User: The target is a DUF4258 domain-containing protein from Rubrobacteraceae, possibly just one domain of it.

Target: MRKLRGMKITFLPHALEQMSKRGISEDEARAALEEADEEGAANLGRLYAQKRFGRRRIRVIYNQGADEAVVVSVMLRRREGGA

Starting nanobody: QVQLQESGGGLVAAGGSLRLSCAASGNTSGVRDMGWYRQAPGKERELVASIARDGYTDYADSVKGRFTISRDNAKNTVYLAMASLKPEDTAVYYCAAVVHEYSGDDPDYVEEILYWGQGTQVTVSS

A model of the two together, with the target as the first chain:
Amino acid sequence: MRKLRGMKITFLPHALEQMSKRGISEDEARAALEEADEEGAANLGRLYAQKRFGRRRIRVIYNQGADEAVVVSVMLRRREGGA
Amino acid sequence: QVQLQESGGGLVAAGGSLRLSCAASGNTSGVRDMGWYRQAPGKERELVASIARDGYTDYADSVKGRFTISRDNAKNTVYLAMASLKPEDTAVYYCAAVVHEYSGDDPDYVEEILYWGQGTQVTVSS
Repeated sequence: MRKLRGMKITFLPHALEQMSKRGISEDEARAALEEADEEGAANLGRLYAQKRFGRRRIRVIYNQGADEAVVVSVMLRRREGGA
Repeated sequence: QVQLQESGGGLVAAGGSLRLSCAASGNTSGVRDMGWYRQAPGKERELVASIARDGYTDYADSVKGRFTISRDNAKNTVYLAMASLKPEDTAVYYCAAVVHEYSGDDPDYVEEILYWGQGTQVTVSS
């Protein structure tokens, strides 16, 4: 599990817009990055980190730089229980 | 569905330049990230450059300083300006787009879908 503790996290405007639209707090997005339940490679060379908050699953899509994580998108994922 | 159409490939001498274009068509409202991959004969497809909807760019180390990715969101088109081309840049170049599509009827939930173009050949002669 990769840890981003102590690393600067920069949210791009589109990611912030999607967070606001979907009621995702910055604290939740940071927790998804720092305490992910699931993580891996995403499309176009990006990474993802995902964490469950009750019935919601929050996935953060980001690029890992030398001294920062750049969050490109933040998404809600359906609970897999019905999957 | 989203369709991607590349153009601009061809044969060029080393040190030369080319500009690739890729237009997205179809249901493009969910297009977020776009980018370019390439695949040389006998090698695996590798990421060349990506650009987020916000304009954030990232490049493979092998092309930094020589290639520039850009996009025109109004036209749903991504470009790759390639300069100082080398024989090792010879490959089929593929446009790719990451599209967010609604999952069911709830607009708060999306799935991330990757679409590919057909590829365009770039050949750099020594």

Where is the site?

Reply: It spans the target's helical residues from Pro13 to Arg22, a loop carrying Leu44, and strand residues including Arg46, Asn63 and Val72 to Arg77. Numbering runs sequentially along each chain, without an antibody scheme. The complexes are models, so structures and binding outcomes alike are computed rather than measured.

User: In the binder, CDR2's Arg53 grazes target His14, and CDR3's Asp108 lies against target Arg22, hydrogen-bonding through its backbone. What happens to binding with R53K+D108R?

Reply: It is predicted to improve, making this the running best. Lys53 settles against His14, while Arg108 still touches Arg22 without the hydrogen bond. Binder Val110 gains contact with Arg22 and a backbone bond to target Leu76. That pairing may explain more than the added positive charge does.

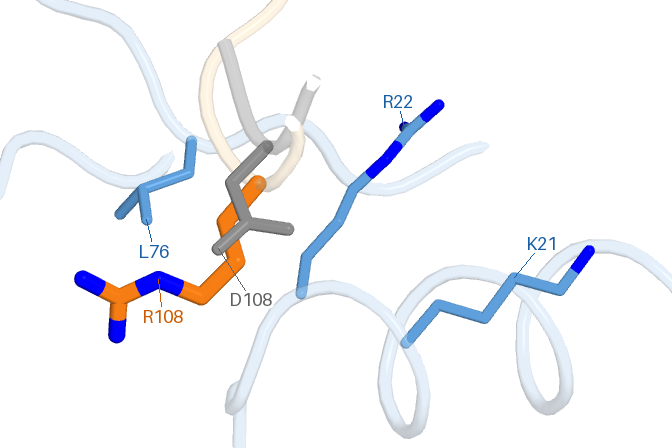
D108R near target Lys21, Arg22 and Leu76, with the old side chain gray, the new one orange and target residues blue. These views use one predicted model apiece and draw its polar contacts as dashes; the text follows the consensus of the predictions, so the two can differ.

User: Binder Asp54 touches target Leu12 and His14 and hydrogen-bonds to the His14 backbone; Gly104 skims target Arg78. Which direction does binding move with D54V+G104W?

Reply: Sharply downward, in the prediction. Val54 keeps only the His14 contact, and Trp104 finds no steady partner. Valine's side chain cannot accept a hydrogen bond, which probably loosens CDR2's hold on the helix.

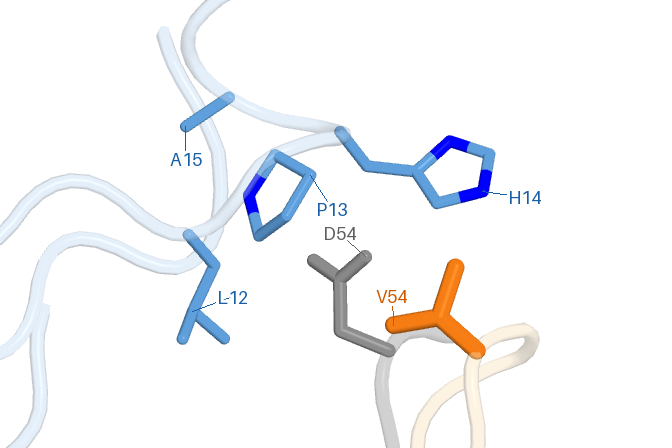
D54V beside target Leu12, Pro13, His14 and Ala15.

User: Binder Tyr56 covers target Leu12, Asn63 and Val70. Val110 touches target Arg22 and Met75 and pairs with Leu76. Is Y56D+V110W a downgrade from the running best?

Reply: Yes, a large predicted downgrade. Asp56 makes no lasting contact, and Trp110 reaches target Gln18 but loses the backbone pairing. A small charged group seems a poor cover for that largely hydrophobic patch, and tryptophan may crowd the strand.

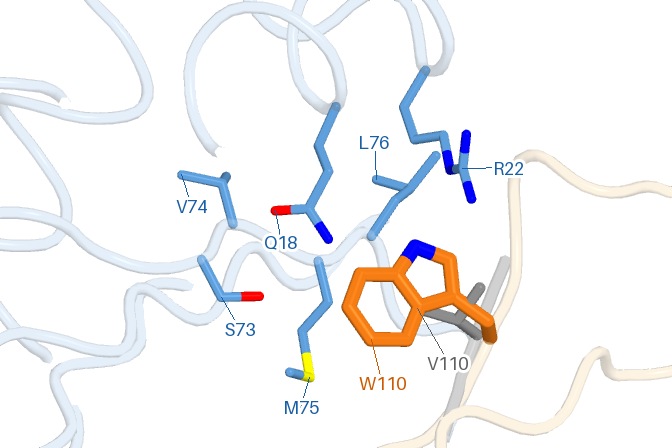
V110W among target Gln18, Arg22 and Ser73 to Leu76.

User: What happens with K53Y+D58N+G104S+V110A? Binder Lys53 rests on target His14, Asp58 hydrogen-bonds to Asn63, Gly104 grazes Arg78, and Val110 contacts Arg22, Met75 and Leu76.

Reply: Predicted binding improves, and this becomes the running best. Tyr53 lies against His14, Asn58 only brushes the target, and Ser104 has no steady contact. Ala110 keeps just the Leu76 backbone bond, suggesting that bulk is unnecessary there. Binder Ser50 gains a bond to the target's Leu44 backbone, but no single mutation can take the credit.

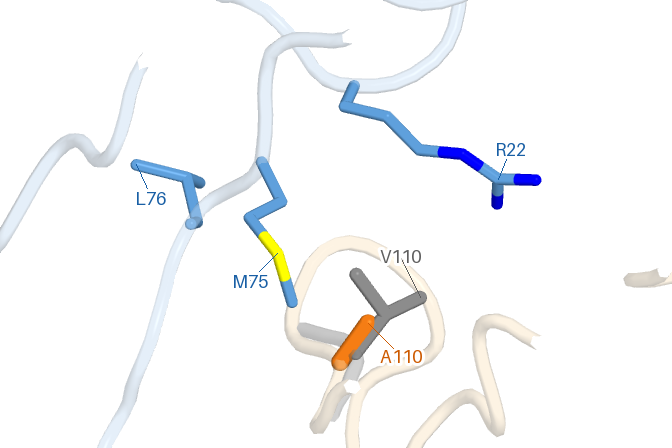
V110A next to target Arg22, Met75 and Leu76.

User: Binder Ser50 touches and bonds to target Leu44, Ile51 skims Arg46, Tyr109 lies along Leu76 to Arg78, and Leu114 touches Asn43. Which way does binding go with S50Q+I51D+Y109W+L114T?

Reply: Far downward, the models say. Gln50 adds hydrogen bonds to target Arg46 and Asn63, Asp51 makes no steady contact, Trp109 keeps the same neighbors, and Thr114 bonds to Asn43. These contacts don't explain the drop. Position 51 usually faces a nanobody's core, where a charge could be disruptive.

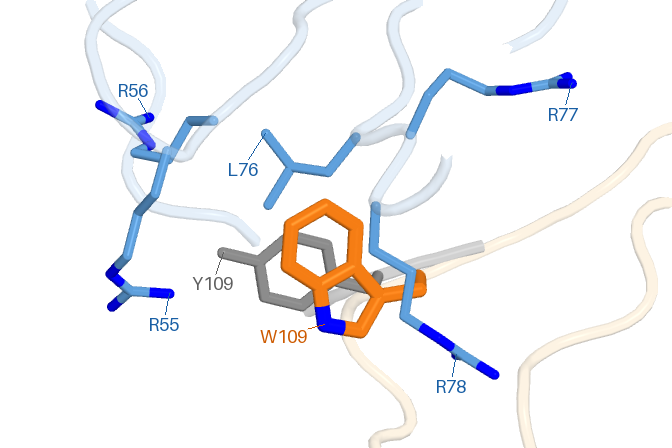
Y109W by target Arg55, Arg56 and Leu76 to Arg78.

User: Binder Asp54 holds target Leu12 and His14, while Tyr102 hydrogen-bonds to target Gln18 and Arg22. Should D54E+Y102F be considered a downgrade?

Reply: Yes, a steep one in the models. Glu54 keeps the bond to the His14 backbone and adds target Pro13. Phe102 touches Arg22 but, lacking a hydroxyl, loses both hydrogen bonds. That loss may matter, as may glutamate's extra length.

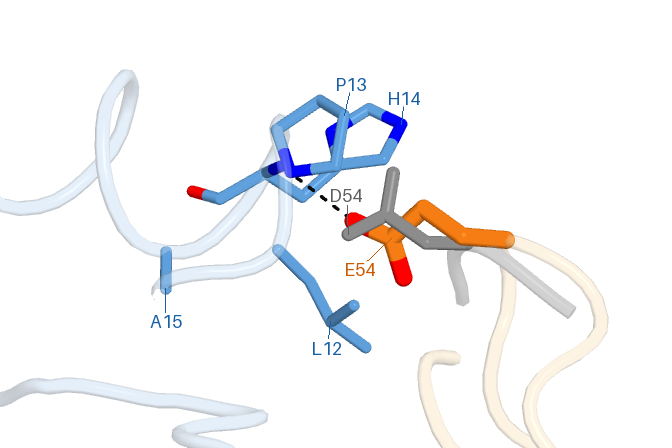
D54E alongside target Leu12 to Ala15.

User: In CDR1, Arg32 touches target His14, bonds to Gln18 and sits near Arg22. Binder Ala52 touches target Val72. What does R32E+A52G do to binding?

Reply: It is expected to improve, so both mutations join the running best. Glu32 hydrogen-bonds to His14 and Gln18, and the repulsion with Arg22 is gone. Gly52 barely meets target Arg46, while binder Tyr56 gains a backbone bond to that arginine. Charge relief and a closer CDR2 fit could both contribute.

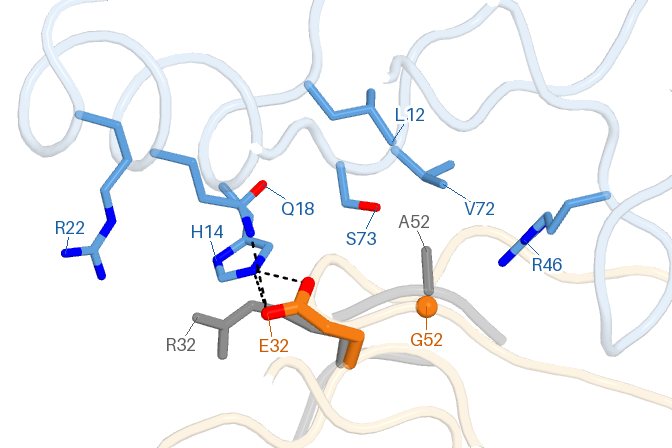
R32E and A52G with target His14, Gln18, Arg22, Arg46 and Val72.

User: Binder Tyr53 and Asp54 both meet target His14, His100 touches Met75, and Arg108 now just grazes Arg22 and Leu76. Where does binding move with Y53R+D54S+H100E+R108D?

Reply: Downward by a wide predicted margin. Glu100 bonds to target His14 and Ser73, and Asp108 forms a salt bridge with Arg22. However, Arg53 and Ser54 all but leave the target, and losing that grip on the helix probably outweighs the gains.

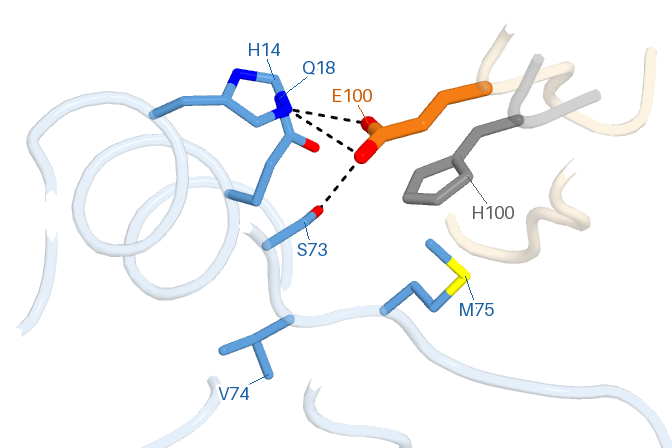
H100E near target His14, Gln18, Ser73 and Met75.

User: Is Y53L+D54K+Y56D+R108Y a step down? Binder Tyr53 touches target His14, Asp54 holds Leu12 to His14, Tyr56 covers Leu12, Asn63, Val70 and Val72, and Arg108 skims Arg22.

Reply: Yes, a big predicted step down. Leu53 and Lys54 touch His14, but the bond to its backbone disappears. Tyr108 rests on Arg22, and Asp56 trades its whole patch for a salt bridge with target Arg46. One charge pair apparently cannot make up for those losses.

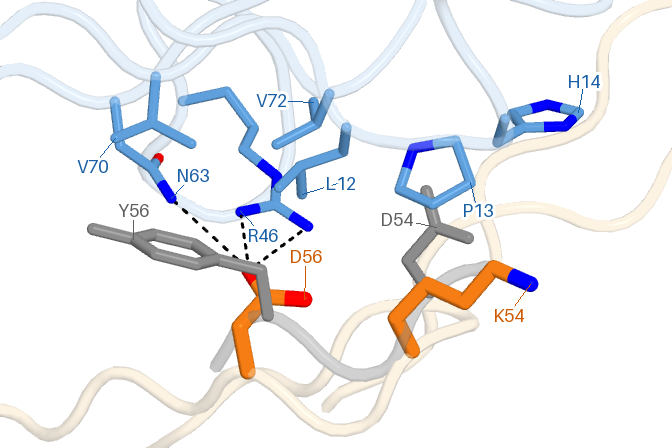
Y56D and D54K amid target Leu12, His14, Arg46, Asn63, Val70 and Val72.

User: Binder Asp33 touches target Leu44 and forms a salt bridge with Arg46, Met34 grazes Leu44, Tyr56 covers the Val70 patch, and Tyr109 spans Leu76 to Arg78. What happens with D33N+M34F+Y56H+Y109H?

Reply: Modelled binding gets much weaker. Asn33 reduces the salt bridge to a hydrogen bond, and Phe34 remains marginal. His56 bonds to target Asn63 but leaves Val70 and Val72, while His109 leaves Arg78. Smaller, more polar rings likely cover these surfaces less well.

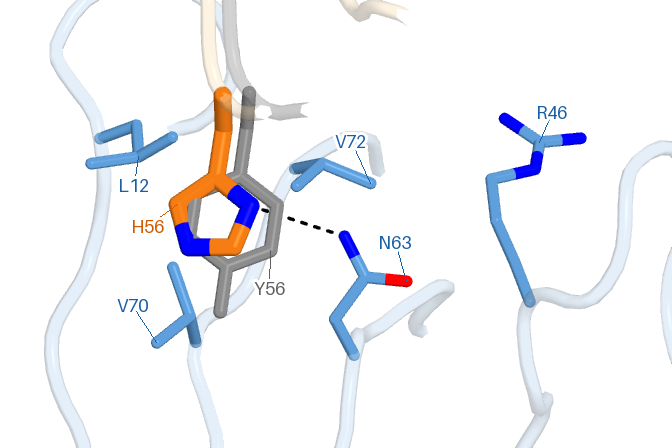
Y56H with target Leu12, Arg46, Asn63, Val70 and Val72.

User: Binder Glu32 bonds to target His14 and Gln18, and Asp54 to the His14 backbone. Which direction does E32N+D54K take binding?

Reply: Strongly downward, as computed. Asn32 keeps only its His14 bond. Lys54 gives up its old contacts for a salt bridge with target Glu17. The exposed backbone NH groups at a helix start tend to suit an acid, and lysine cannot accept their hydrogen bonds.

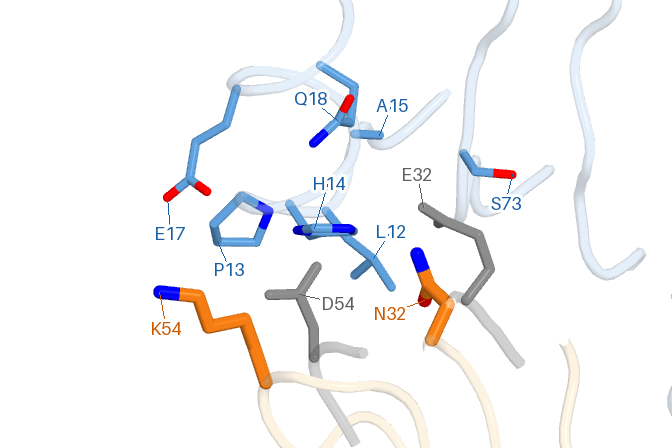
D54K and E32N near target Leu12, His14, Glu17 and Gln18.

User: Binder Asp54 sits on target Leu12 to His14, and Ala110 pairs with the Leu76 backbone. Would D54K+A110W be a downgrade?

Reply: Yes, a severe one is predicted. Lys54 touches only Leu12. Trp110 meets target Arg22, Val74 and Met75 but loses the pairing. Both tryptophan designs at 110 lose that bond, which suggests crowding, though each carries another mutation.

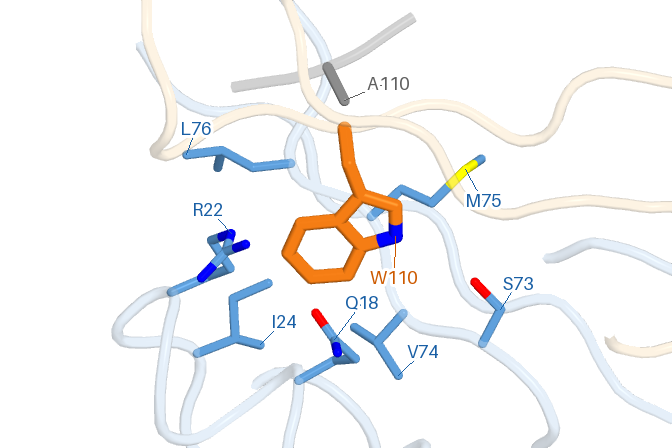
A110W among target Gln18, Arg22, Val74, Met75 and Leu76.

User: Binder Gly52 barely reaches target Arg46, and Tyr102 leans on and bonds to Arg22. What happens if we go with G52L+Y102I?

Reply: Predicted binding weakens greatly. Leu52 presses against target Arg46 and Val72, while Ile102 hardly reaches Arg22. Binder Tyr53 loses His14 and Asp54 loses Leu12, so leucine may be wedging CDR2 away. The missing tyrosine hydroxyl could also count.

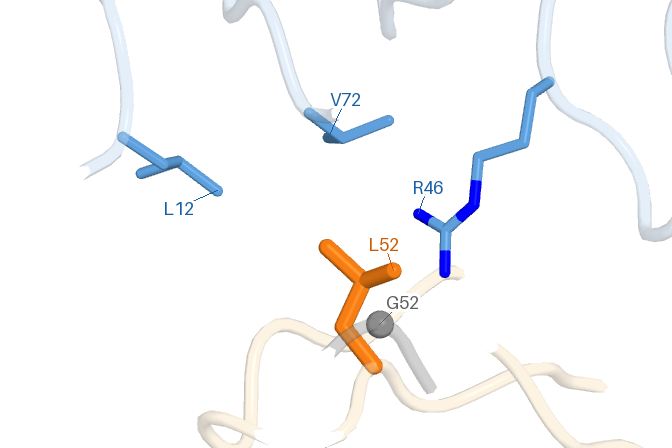
G52L facing target Leu12, Arg46 and Val72.

User: Binder Ser50 touches target Leu44 and bonds to its backbone; Ile51 grazes Arg46. Which way does binding move with S50E+I51L?

Reply: A long way down, by prediction. Glu50 swaps that bond for a salt bridge with Arg46, and Leu51 has no steady contact. Binder Tyr56 and Asn58 lose their bonds to target Arg46 and Gly45, hinting that a longer side chain displaces this loop.

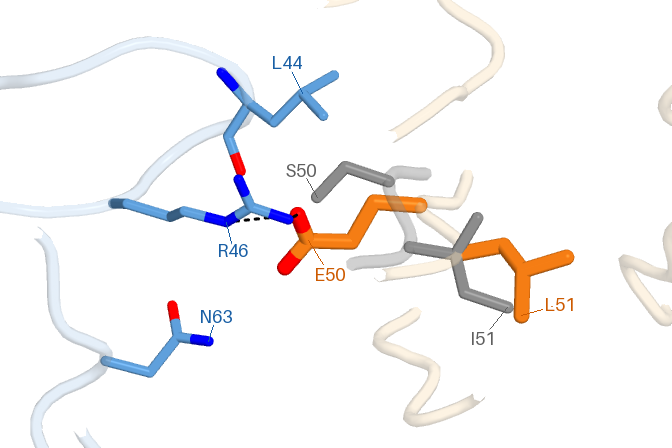
S50E and I51L by target Leu44, Arg46 and Asn63.

User: Binder Ser50 bonds to target Leu44, and Val98 touches Asn43 and Leu44. Is S50W+V98M a downgrade from the running best?

Reply: Yes, a major one in the models. Trp50 lies on Leu44 and Arg46 without the hydrogen bond, and Met98 keeps only Asn43. The same two neighboring bonds vanish. All three larger residues at 50 appear in much weaker predictions, consistent with limited room.

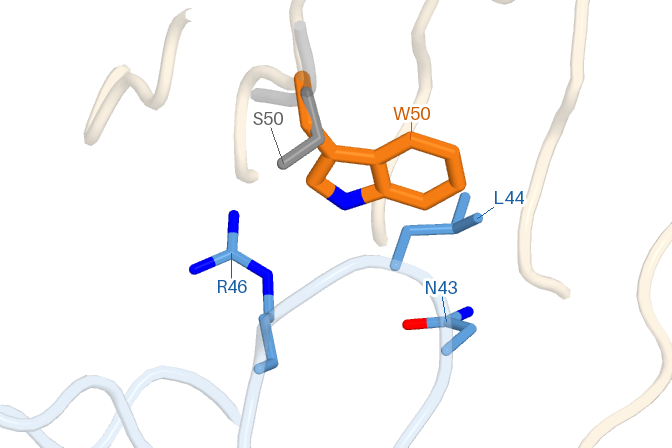
S50W against target Asn43, Leu44 and Arg46.

User: Binder Asp33 touches target Leu44 and pairs with Arg46's charge, while Tyr109 lines Leu76 to Arg78. What happens to binding with D33W+Y109L?

Reply: It is predicted to get weaker, though less drastically. Trp33 loses the salt bridge but adds target Val72, and Leu109 adds target Arg56 to its neighbors. Binder Glu112 picks up a salt bridge to Arg46, perhaps cushioning the loss.

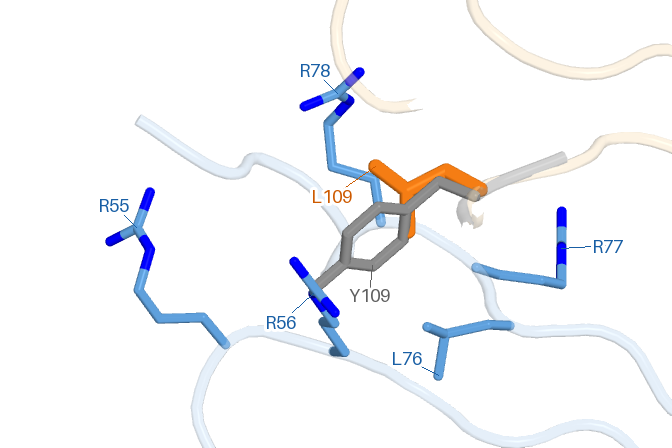
Y109L near target Arg55, Arg56 and Leu76 to Arg78.

User: Binder Asp54 holds target Leu12 to His14, and Asn58 now bonds to Asn63 and the Gly45 backbone. Which direction does binding move with D54E+N58D?

Reply: Plainly downward, in the prediction. Glu54 retains the His14 bond but leaves Leu12, and Asp58 loses both hydrogen bonds. Asparagine can donate as well as accept, which may suit this spot better. Both glutamate designs at 54 fall behind, so length may matter too.

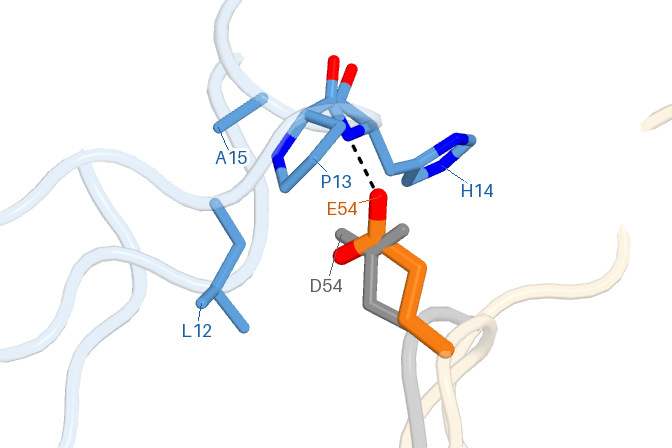
D54E next to target Leu12, Pro13, His14 and Ala15.

User: Binder Tyr56 covers target Leu12, Asn63, Val70 and Val72, with a backbone bond to Arg46. Pro107's backbone bonds to target Arg22. Should Y56F+P107D count as a downgrade?

Reply: No, it is predicted to be essentially a lateral move, and the running best stays. Phe56 and Asp107 preserve all those contacts. Position 56 seems to need the ring more than the hydroxyl, and 107 appears to work through its backbone.

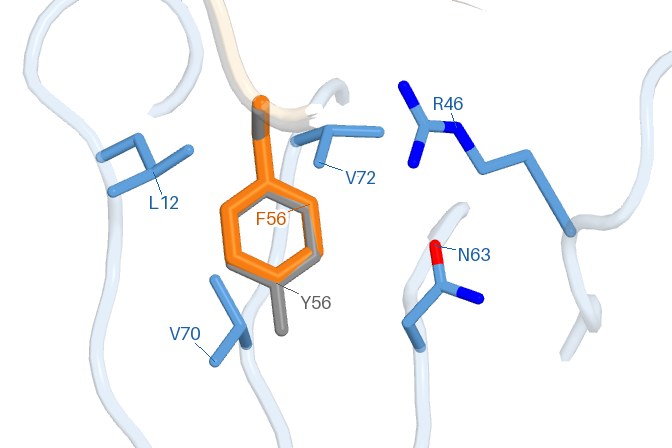
Y56F with target Leu12, Arg46, Asn63, Val70 and Val72.

User: Which design is best overall?

Reply: The one carrying R32E+A52G+R53Y+D58N+G104S+D108R+V110A. It is predicted to bind far better than the start, with a confidently modelled interface.

Final nanobody: QVQLQESGGGLVAAGGSLRLSCAASGNTSGVEDMGWYRQAPGKERELVASIGYDGYTNYADSVKGRFTISRDNAKNTVYLAMASLKPEDTAVYYCAAVVHEYSSDDPRYAEEILYWGQGTQVTVSS

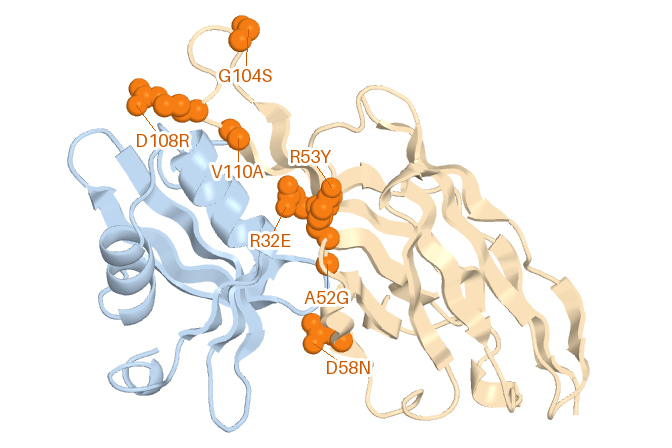
The whole final complex, with the target pale blue, the binder pale orange and side chains that differ from the start as orange spheres.

User: What does this target want from a binder?

Reply: Every design changes several residues, so individual roles are inferred. The predictions favor binder Asp54 at the target's His14 backbone, Glu32 toward His14 and Gln18, and Asp33 against Arg46. They favor a tyrosine or phenylalanine ring at 56 over target Leu12, Val70 and Val72, Asn58 beside Gly45 and Asn63, and tyrosines at 53, 102 and 109.

Small residues suit binder positions 50, 52 and 110, apparently letting the backbones approach closely. Binder Tyr37, Leu47 and Val98 surround target Leu44, while CDR3's Asp105, Asp106, Glu111 and Glu112 meet target Arg78, Arg77 and Arg59.

The predictions argue against bulk at the three small positions, replacing Asp54, putting a small polar residue at 56, or trading backbone hydrogen bonds for a new salt bridge.